# A nanobody interface with a Deinococcus DUF1127 protein

The site on this DUF1127 domain-containing protein from Deinococcus poses a mixed chemical problem. Its helices set positively charged arginines beside tryptophans and small residues, so a binder must accommodate both strongly hydrated groups and nonpolar surface within one footprint.

Target sequence: MTSRTRTDRLRLRNALWQQLRTTEPGAAGFEQTLARLADLTGWDRARILAGLGLTEPDLTTRSLPARRGG

Starting nanobody (VHH) sequence: EVQLLESGGGEVQPGGSLRLSCAASGFTIGDYDMSWYRQAPGKQREWVSIIMFGGLTNYAESVKGRFTISRDNAKNTLYLQMSSLRAEDTAVYYCARAKDDGFYFYPSGIDYWGQGTLVTVKP

Co-folded model of the target and the binder:
Amino acid sequence: MTSRTRTDRLRLRNALWQQLRTTEPGAAGFEQTLARLADLTGWDRARILAGLGLTEPDLTTRSLPARRGG
Amino acid sequence: EVQLLESGGGEVQPGGSLRLSCAASGFTIGDYDMSWYRQAPGKQREWVSIIMFGGLTNYAESVKGRFTISRDNAKNTLYLQMSSLRAEDTAVYYCARAKDDGFYFYPSGIDYWGQGTLVTVKP
């Protein structure tokens, strides 16, 4: 694996991470982007959500709108 | 040999400021995700902040708005600017290089640690 290949992978990871940070947790593209990031990195869903300051209850805002911060 | 050497720790009054430095050698700091961790007496080591490859940053909620992570690639040095310091910020602060696939919130995602620098916020 070349240095350029590593750089491309890290750039994609960062792009997906930034997209998640700017996407509302209930929005159409959120789950797809999260899944792509998980596939790329091997990070599980719970870890990705924790890195965003979110939990599974935060994704179902109709029942409990209060957020726990990250 | 990868080495990380922290400096800039010391005693400071509540509300004060300090800048920590971490001089890196054996690798190019800008090619990696770099983190600060801290460990208070009797507590587990906890993540404080990350600057990712490419410059994206994140912070633990307890320091957000008060601490700023940055780096100077020409000097191969990582920084943590700490402001509005509180007693609960008292800890040994560690510079850390994250593994490419490591989850940076956990020490298991780190491949190299510095020796640490002590920050004491006096009452």
């Amino acid at each position: 694996m070349t240095s350029r290949t590593r750089t491309d992978r890290l750039r994609l990871r960062n792009a997906l991470w930034q997209q998640l940070r700017t996407t509302e947790p209930g929005a159409a593209g959120f789950e797809q982007t999260l899944a792509r990031l998980a596939d790329l990195t091997g990070w599980d869903r719970a870890r990705i959500l924790a890195g965003l300051g979110l939990t599974e209850p935060d994704l179902t805002t109709r029942s409990l709108p209060a957020r726990r911060g990250g | 040999e990868v080495q990380l050497l922290e400096s800039g720790g010391g005693e400071v009054q509540p509300g004060g400021s300090l800048r920590l430095s971490c001089a890196a050698s054996g690798f190019t700091i800008g090619d990696y995700d770099m983190s600060w961790y801290r460990q208070a007496p009797g507590k587990q080591r906890e993540w404080v902040s990350i600057i990712m490859f490419g410059g994206l940053t994140n912070y633990a909620e307890s320091v957000k708005g008060r601490f700023t992570i940055s780096r100077d690639n020409a000097k191969n040095t990582l920084y943590l600017q700490m402001s509005s310091l509180r007693a609960e910020d008292t800890a040994v602060y560690y510079c850390a290089r994250a593994k490419d696939d490591g989850f940076y919130f956990y020490p298991s995602g780190i491949d190299y640690w510095g020796q640490g620098t002590l920050v004491t916020v006096k009452p």

All structures are computed models, and the effects on binding are predicted from them rather than measured. Each variant is made from the best design so far, the incumbent, and compared with it. Numbering is sequential along each chain and follows no antibody scheme. Mutations always belong to the binder, whose three binding loops are CDR1, CDR2 and CDR3.

## CDR3 and CDR2 across the target helices

The first variant has tyrosines in place of Asp100 and Asp101 in CDR3. Asp100 lies against target Arg6 and forms a salt bridge with it, while Asp101 makes a backbone hydrogen bond to target Trp43. The variant is predicted to lose much affinity, and the starting design stays. No reliable pose emerges, so the cause is uncertain, although lost charge pairing and added bulk are both plausible.

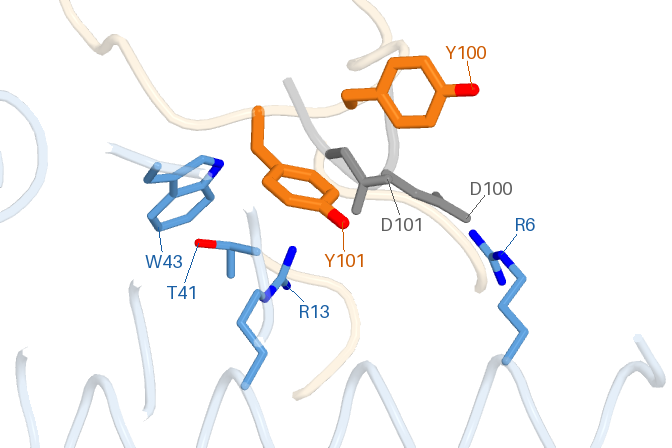
Tyrosines in place of Asp100 and Asp101, overlaid on the earlier pose near target Arg6 and Trp43, with old side chains gray, new ones orange and target residues blue. Only one of the repeated predictions is pictured each time, with dashes for its possible hydrogen bonds; some don't hold up in repeat predictions, and the text doesn't count them.

The next has glutamine in place of Asn58 in CDR2 and aspartate in place of Ser108 in CDR3. Asn58 hydrogen-bonds to the backbone of target Gly51, whereas Ser108 has no lasting partner. Relative to the incumbent, predicted binding improves, and both mutations are carried forward. Gln58 hydrogen-bonds to target Trp17 and meets Arg21 and Gly70, and Asp108 forms a salt bridge with target Arg47. Either change could outweigh the contacts lost elsewhere, which include binder Thr57's backbone hydrogen bond to target Arg21.

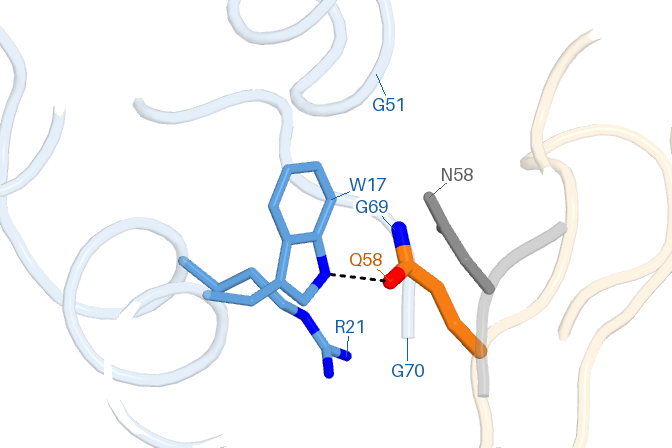
Glutamine in place of Asn58, with target Trp17, Arg21, Gly51 and Gly70.

Serine in place of Phe53 is paired with lysine in place of Phe103. Phe53, in CDR2, covers target Thr7 and Leu10 and makes a backbone hydrogen bond to Asn14; Phe103, in CDR3, rests on target Trp43 and Arg47. The computed consequence for complex formation is a large loss, and the pair is dropped. The variant cannot be placed with confidence. Removing both rings probably costs nonpolar packing, and the lysine may also repel target Arg47.

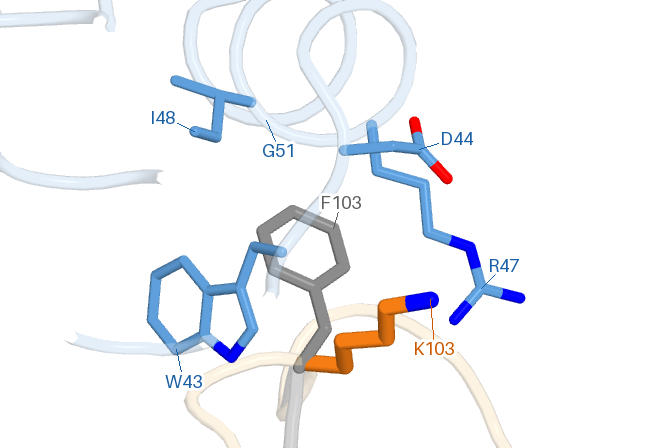
Lysine in place of Phe103, overlaid on the earlier pose near target Trp43, Asp44 and Arg47.

Tyrosine in place of Gln58 changes the residue that hydrogen-bonds to target Trp17 and touches Arg21 and Gly70. This variant gains predicted affinity and becomes the incumbent. Tyr58 lies against target Trp17 and Arg21, and binder Tyr104 comes onto that tryptophan as Phe105 leaves it. A flat ring seems to suit the indole and the long arginine side chain better than a flexible amide does, even though a salt bridge from binder Asp101 to target Arg9 is lost.

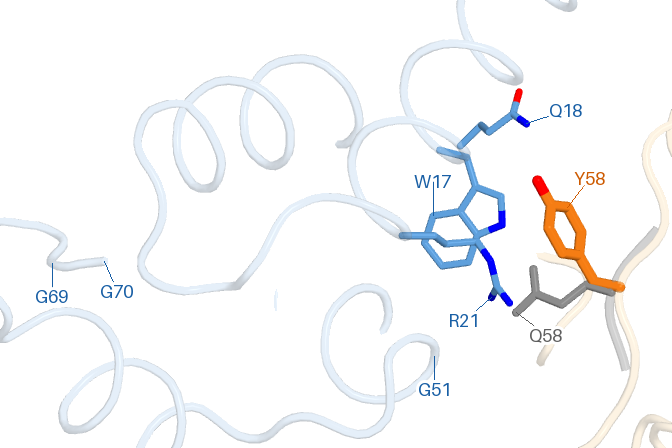
Tyrosine in place of Gln58, with target Trp17, Gln18, Arg21 and Gly70.

Back in CDR3, glycine in place of Asp101 accompanies glutamine in place of Phe103. Asp101 has its backbone bond to target Trp43, and Phe103 now touches target Trp17, Trp43, Arg47, Ile48 and Gly51. Modelled binding deteriorates sharply, so the incumbent stands. Gly101 preserves the backbone bond. Gln103 still meets target Trp43 and Arg47 and hydrogen-bonds to the backbone of Asp44, but loses the ring's other partners. Reduced packing, a looser loop or the missing negative charge could each contribute.

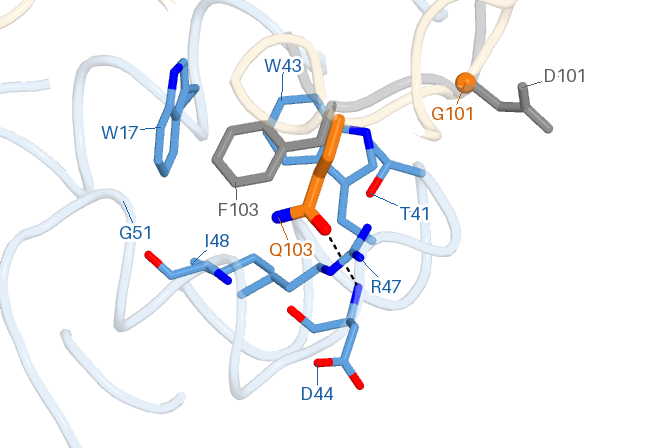
Glycine in place of Asp101 and glutamine in place of Phe103, with target Trp17, Trp43, Asp44 and Arg47.

## CDR1 and CDR2 near target Arg13

A CDR2 variant carries threonine in place of Met52 and glutamine in place of Leu56. Met52 only grazes target Arg13, Asn14 and Trp17, while Leu56 rests on target Gln18. The predicted effect on the complex is a large loss, and neither mutation is kept. Both new residues make only faint contact, binder Phe103 loses target Trp17 and Gly51, and binder Tyr104 loses a hydrogen bond to Trp17. The original nonpolar pair may therefore help support the neighbouring aromatic contacts.

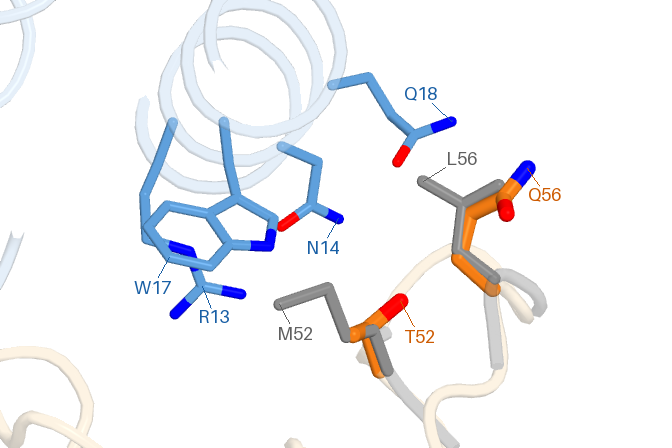
Threonine in place of Met52 and glutamine in place of Leu56, with target Arg13, Asn14, Trp17 and Gln18.

Glutamate in place of Asp33 lengthens the CDR1 side chain that forms a salt bridge with target Arg13. The variant loses affinity in the prediction and is set aside. The salt bridge survives, so the contacts do not explain the result. The extra methylene may simply fit less comfortably in a gap that aspartate already spans.

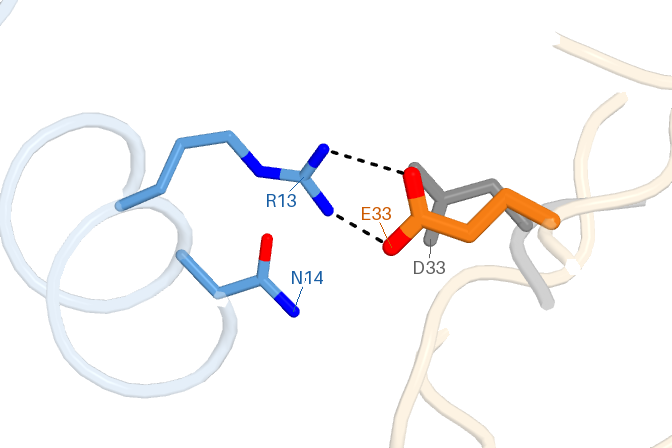
Glutamate in place of Asp33, with target Arg13 and Asn14.

Another CDR1 variant has alanine in place of Tyr32, which brushes target Arg6, and glycine in place of Asp33, the partner of target Arg13. Against the incumbent, computed binding is far weaker, and the variant is discarded. It yields no dependable pose. Glycine cannot form the salt bridge, but removing both side chains could also unsettle the loop.

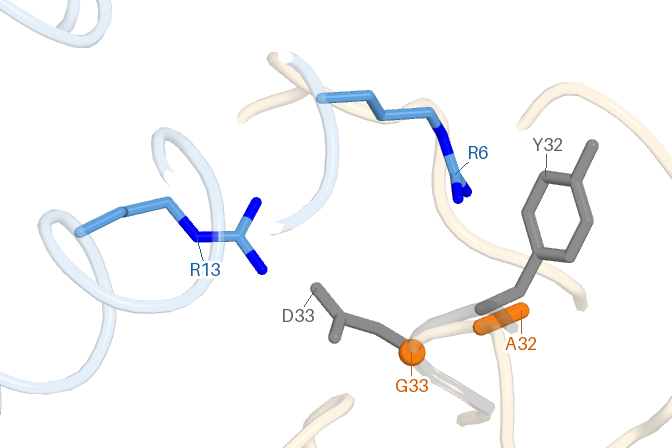
Alanine in place of Tyr32 and glycine in place of Asp33, with target Arg6 and Arg13.

Tryptophan in place of Met52 comes with phenylalanine in place of Asp100. Met52 lightly touches target Arg13, Asn14 and Trp17, and Asp100 pairs with target Arg6. The expected result for complex formation is a large loss, leaving the incumbent in place. The binding geometry is unresolved. Crowding by the indole and removal of the acid are both possible causes.

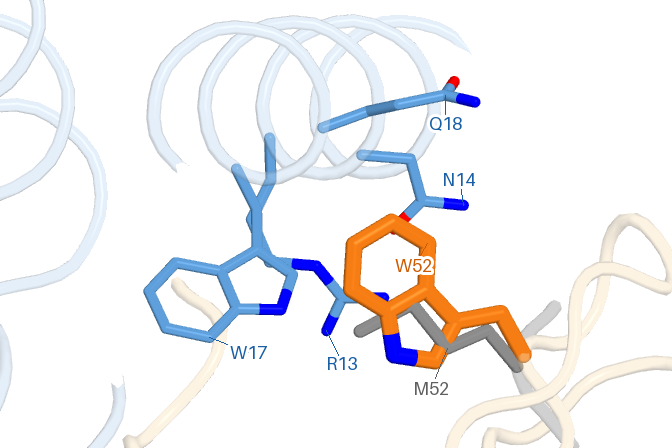
Tryptophan in place of Met52, overlaid on the earlier pose near target Arg13, Asn14 and Trp17.

## The flanks at target Arg6 and Arg47

Asparagine in place of Tyr32 is combined with isoleucine in place of Asp108. Tyr32 has only marginal contact with target Arg6, while Asp108 forms the salt bridge to target Arg47. The variant is predicted to lose affinity and is not retained. Asn32 gains a hydrogen bond to target Arg6, binder Asp100 shifts its packing from target Arg6 to Leu10, and binder Asp101 pairs with target Arg9. Ile108 finds no stable partner, and the lost bridge plausibly outweighs these additions.

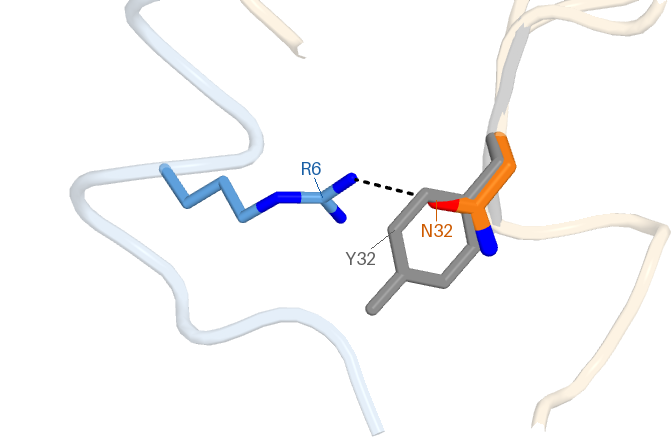
Asparagine in place of Tyr32, with target Arg6.

Leucine in place of Asp108 alters that same partner of target Arg47, this time alone. Relative to the incumbent, predicted binding deteriorates greatly, and aspartate stays. Leu108 makes no persistent contact, binder Phe103 loses target Trp17 and Gly51, and binder Leu56 loses target Gln18. This suggests that the position contributes through charge pairing and offers a hydrophobic side chain little to settle against.

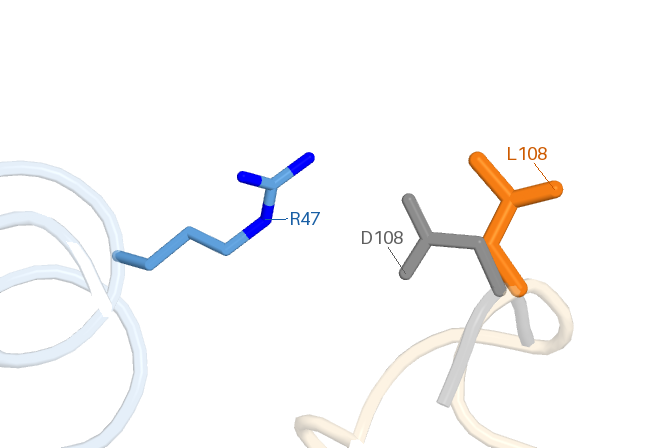
Leucine in place of Asp108, with target Arg47.

Nearby in CDR3, phenylalanine in place of Tyr106 accompanies alanine in place of Ile110. Tyr106 leans on target Arg47, and Ile110 has no regular contact with the target. The modelled consequence for the complex is a gain, and both mutations enter the incumbent. Phe106 keeps target Arg47 and adds Ala50, which binder Phe105 also regains, while Ala110 remains unengaged. Losing the hydroxyl may let the ring sit closer to the target's alanine methyl group, although Ala110 could act indirectly through loop shape.

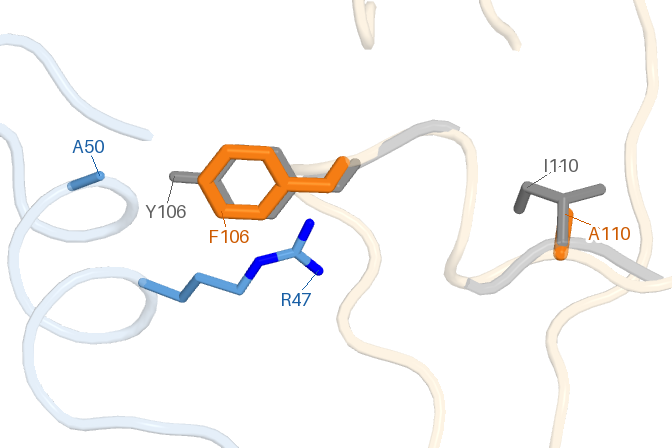
Phenylalanine in place of Tyr106 and alanine in place of Ile110, with target Arg47 and Ala50.

## The helix from target Arg6 to Trp17

Glycine in place of Asp31 is paired with asparagine in place of Tyr104. Asp31, in CDR1, makes a backbone hydrogen bond to target Arg6. Tyr104, in CDR3, lies against target Trp17 and hydrogen-bonds both to it and to the backbone of Gly70. The variant loses much of its predicted affinity and is dropped. Gly31 keeps the backbone bond, but Asn104 holds no contact. The missing tyrosine is the likelier cause, though the two effects are not separated.

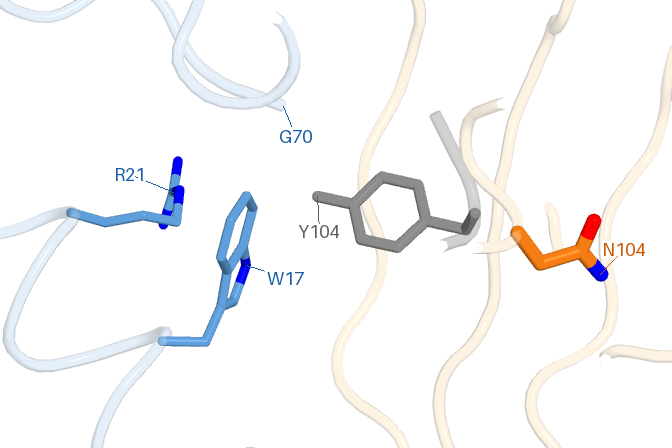
Asparagine in place of Tyr104, with target Trp17, Arg21 and Gly70.

The next variant has leucines in place of Phe53 and Tyr104. Phe53 engages target Thr7, Leu10 and Asn14, and Tyr104 engages target Trp17 and Gly70. Computed binding falls far below that of the incumbent, which is retained. There is no trustworthy pose from which to read new contacts. Hydrophobicity alone appears insufficient at one or both positions, since leucine supplies neither a flat ring nor a hydroxyl.

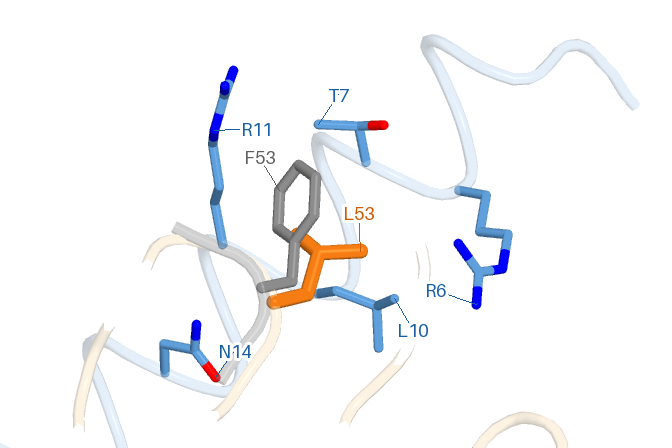
Leucine in place of Phe53, with target Thr7, Leu10 and Asn14.

Alanine in place of Asp100 comes with tryptophan in place of Phe105. Asp100 pairs with target Arg6, and Phe105 covers target Ala50 and Gly51. The prediction for complex formation is a large loss, and neither mutation is adopted. Ala100 only skims target Leu10 and Arg13. Trp105 trades target Ala50 for Trp17 and adds a hydrogen bond to the backbone of Gly51. The lost salt bridge may dominate, consistent with the earlier Asp100 variants, but each of these also carries a second mutation.

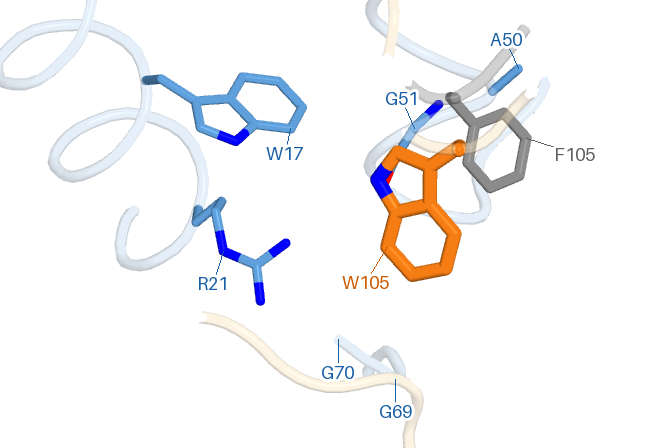
Tryptophan in place of Phe105, with target Trp17, Ala50 and Gly51.

## Contacts at target Arg47, Trp43 and Arg21

Glutamine in place of Asp108 puts a neutral polar group where the acid pairs with target Arg47. This variant is predicted to lose substantial affinity, so Asp108 remains. Gln108 fails to engage the target steadily, and other contacts are unchanged. Together with the isoleucine and leucine variants, this points to a need for negative charge that polarity alone does not meet.

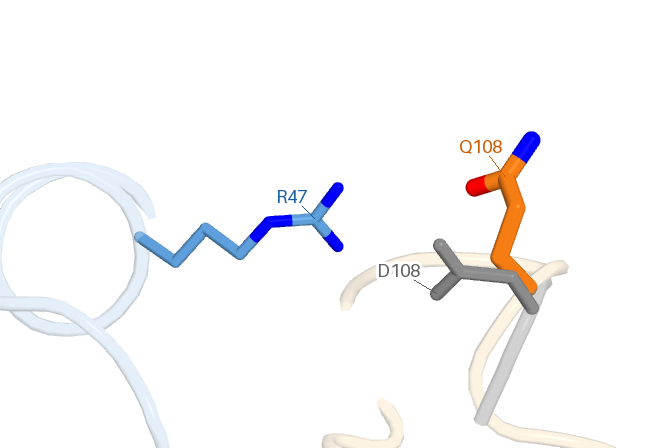
Glutamine in place of Asp108, with target Arg47.

Proline in place of Asp101 changes the CDR3 residue with the backbone hydrogen bond to target Trp43. Relative to the incumbent, modelled binding deteriorates steeply, and the mutation is rejected. Pro101 touches target Thr41, but the hydrogen bond disappears and binder Phe103 loses target Gly51. Proline lacks an amide hydrogen and restricts the backbone, either of which could break a bond that glycine preserves. The lost charge may matter too.

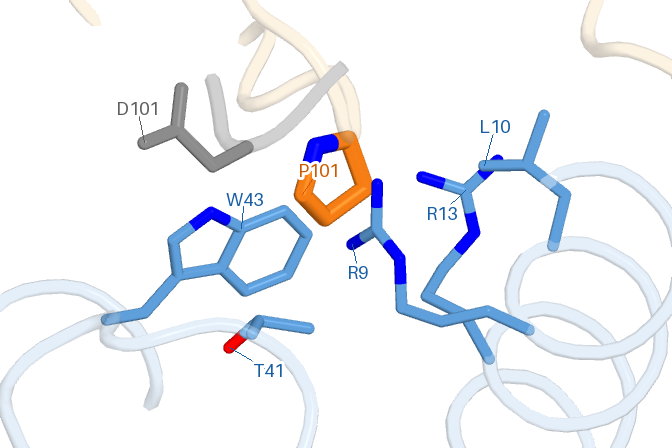
Proline in place of Asp101, with target Arg9, Thr41 and Trp43.

Aspartate in place of Tyr58 substitutes an acid for the CDR2 ring lying against target Trp17 and Arg21. The computed consequence is a large loss of binding, and tyrosine is kept. Asp58 forms a salt bridge with target Arg21, but the ring's packing is gone. Binder Trp47, in the framework, also loses target Gly70, and binder Phe106 loses target Ala50. Here a charge pair apparently cannot make up for aromatic coverage.

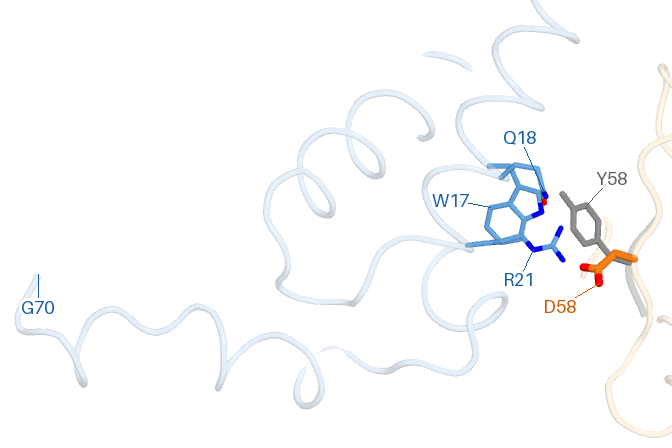
Aspartate in place of Tyr58, with target Trp17, Gln18, Arg21 and Gly70.

## The interface as a whole

The best design has tyrosine in place of Asn58, phenylalanine in place of Tyr106, aspartate in place of Ser108 and alanine in place of Ile110. Its predicted binding is far better than that of the starting design, and its interface is modelled with confidence.

Final nanobody sequence: EVQLLESGGGEVQPGGSLRLSCAASGFTIGDYDMSWYRQAPGKQREWVSIIMFGGLTYYAESVKGRFTISRDNAKNTLYLQMSSLRAEDTAVYYCARAKDDGFYFFPDGADYWGQGTLVTVKP

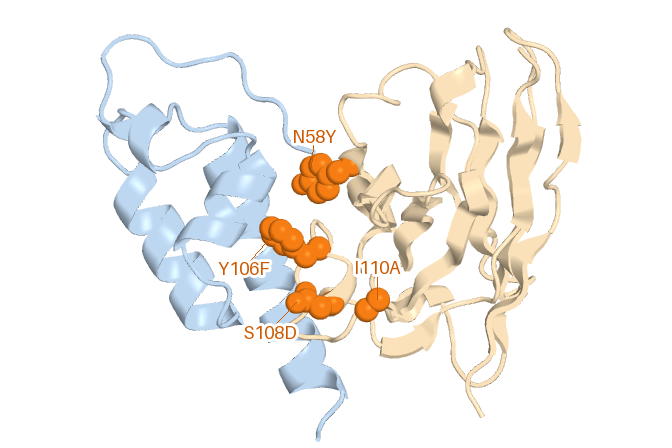
The whole final complex, with the target pale blue, the binder pale orange and the side chains that differ from the start as orange spheres.

The predictions favor a binder that combines aromatic packing with well-placed aspartates. Phe53 covers target Thr7 and Leu10, while Tyr58, Phe103 and Tyr104 gather around target Trp17, with Phe103 extending to target Trp43 and Arg47. Phe105 and Phe106 cover the patch at target Ala50. Among these rings, only Tyr58 is supported by single mutations, and the gain with Phe106 is shared with Ala110.

The favored acids are Asp33 opposite target Arg13, Asp100 opposite target Arg6 and Asp108 opposite target Arg47. The evidence for charge is clearest at binder position 108, and position 33 prefers aspartate to the longer glutamate. Asp101 adds a backbone hydrogen bond to target Trp43.

The predictions disfavor neutralizing those acids, putting proline at position 101, or exchanging the interface rings for polar or aliphatic side chains. Variants that alter Met52, with Leu56 or Asp100, also fare poorly. An arginine on the target does not always call for an acid: beside target Arg21 and Trp17, the favored partner is tyrosine.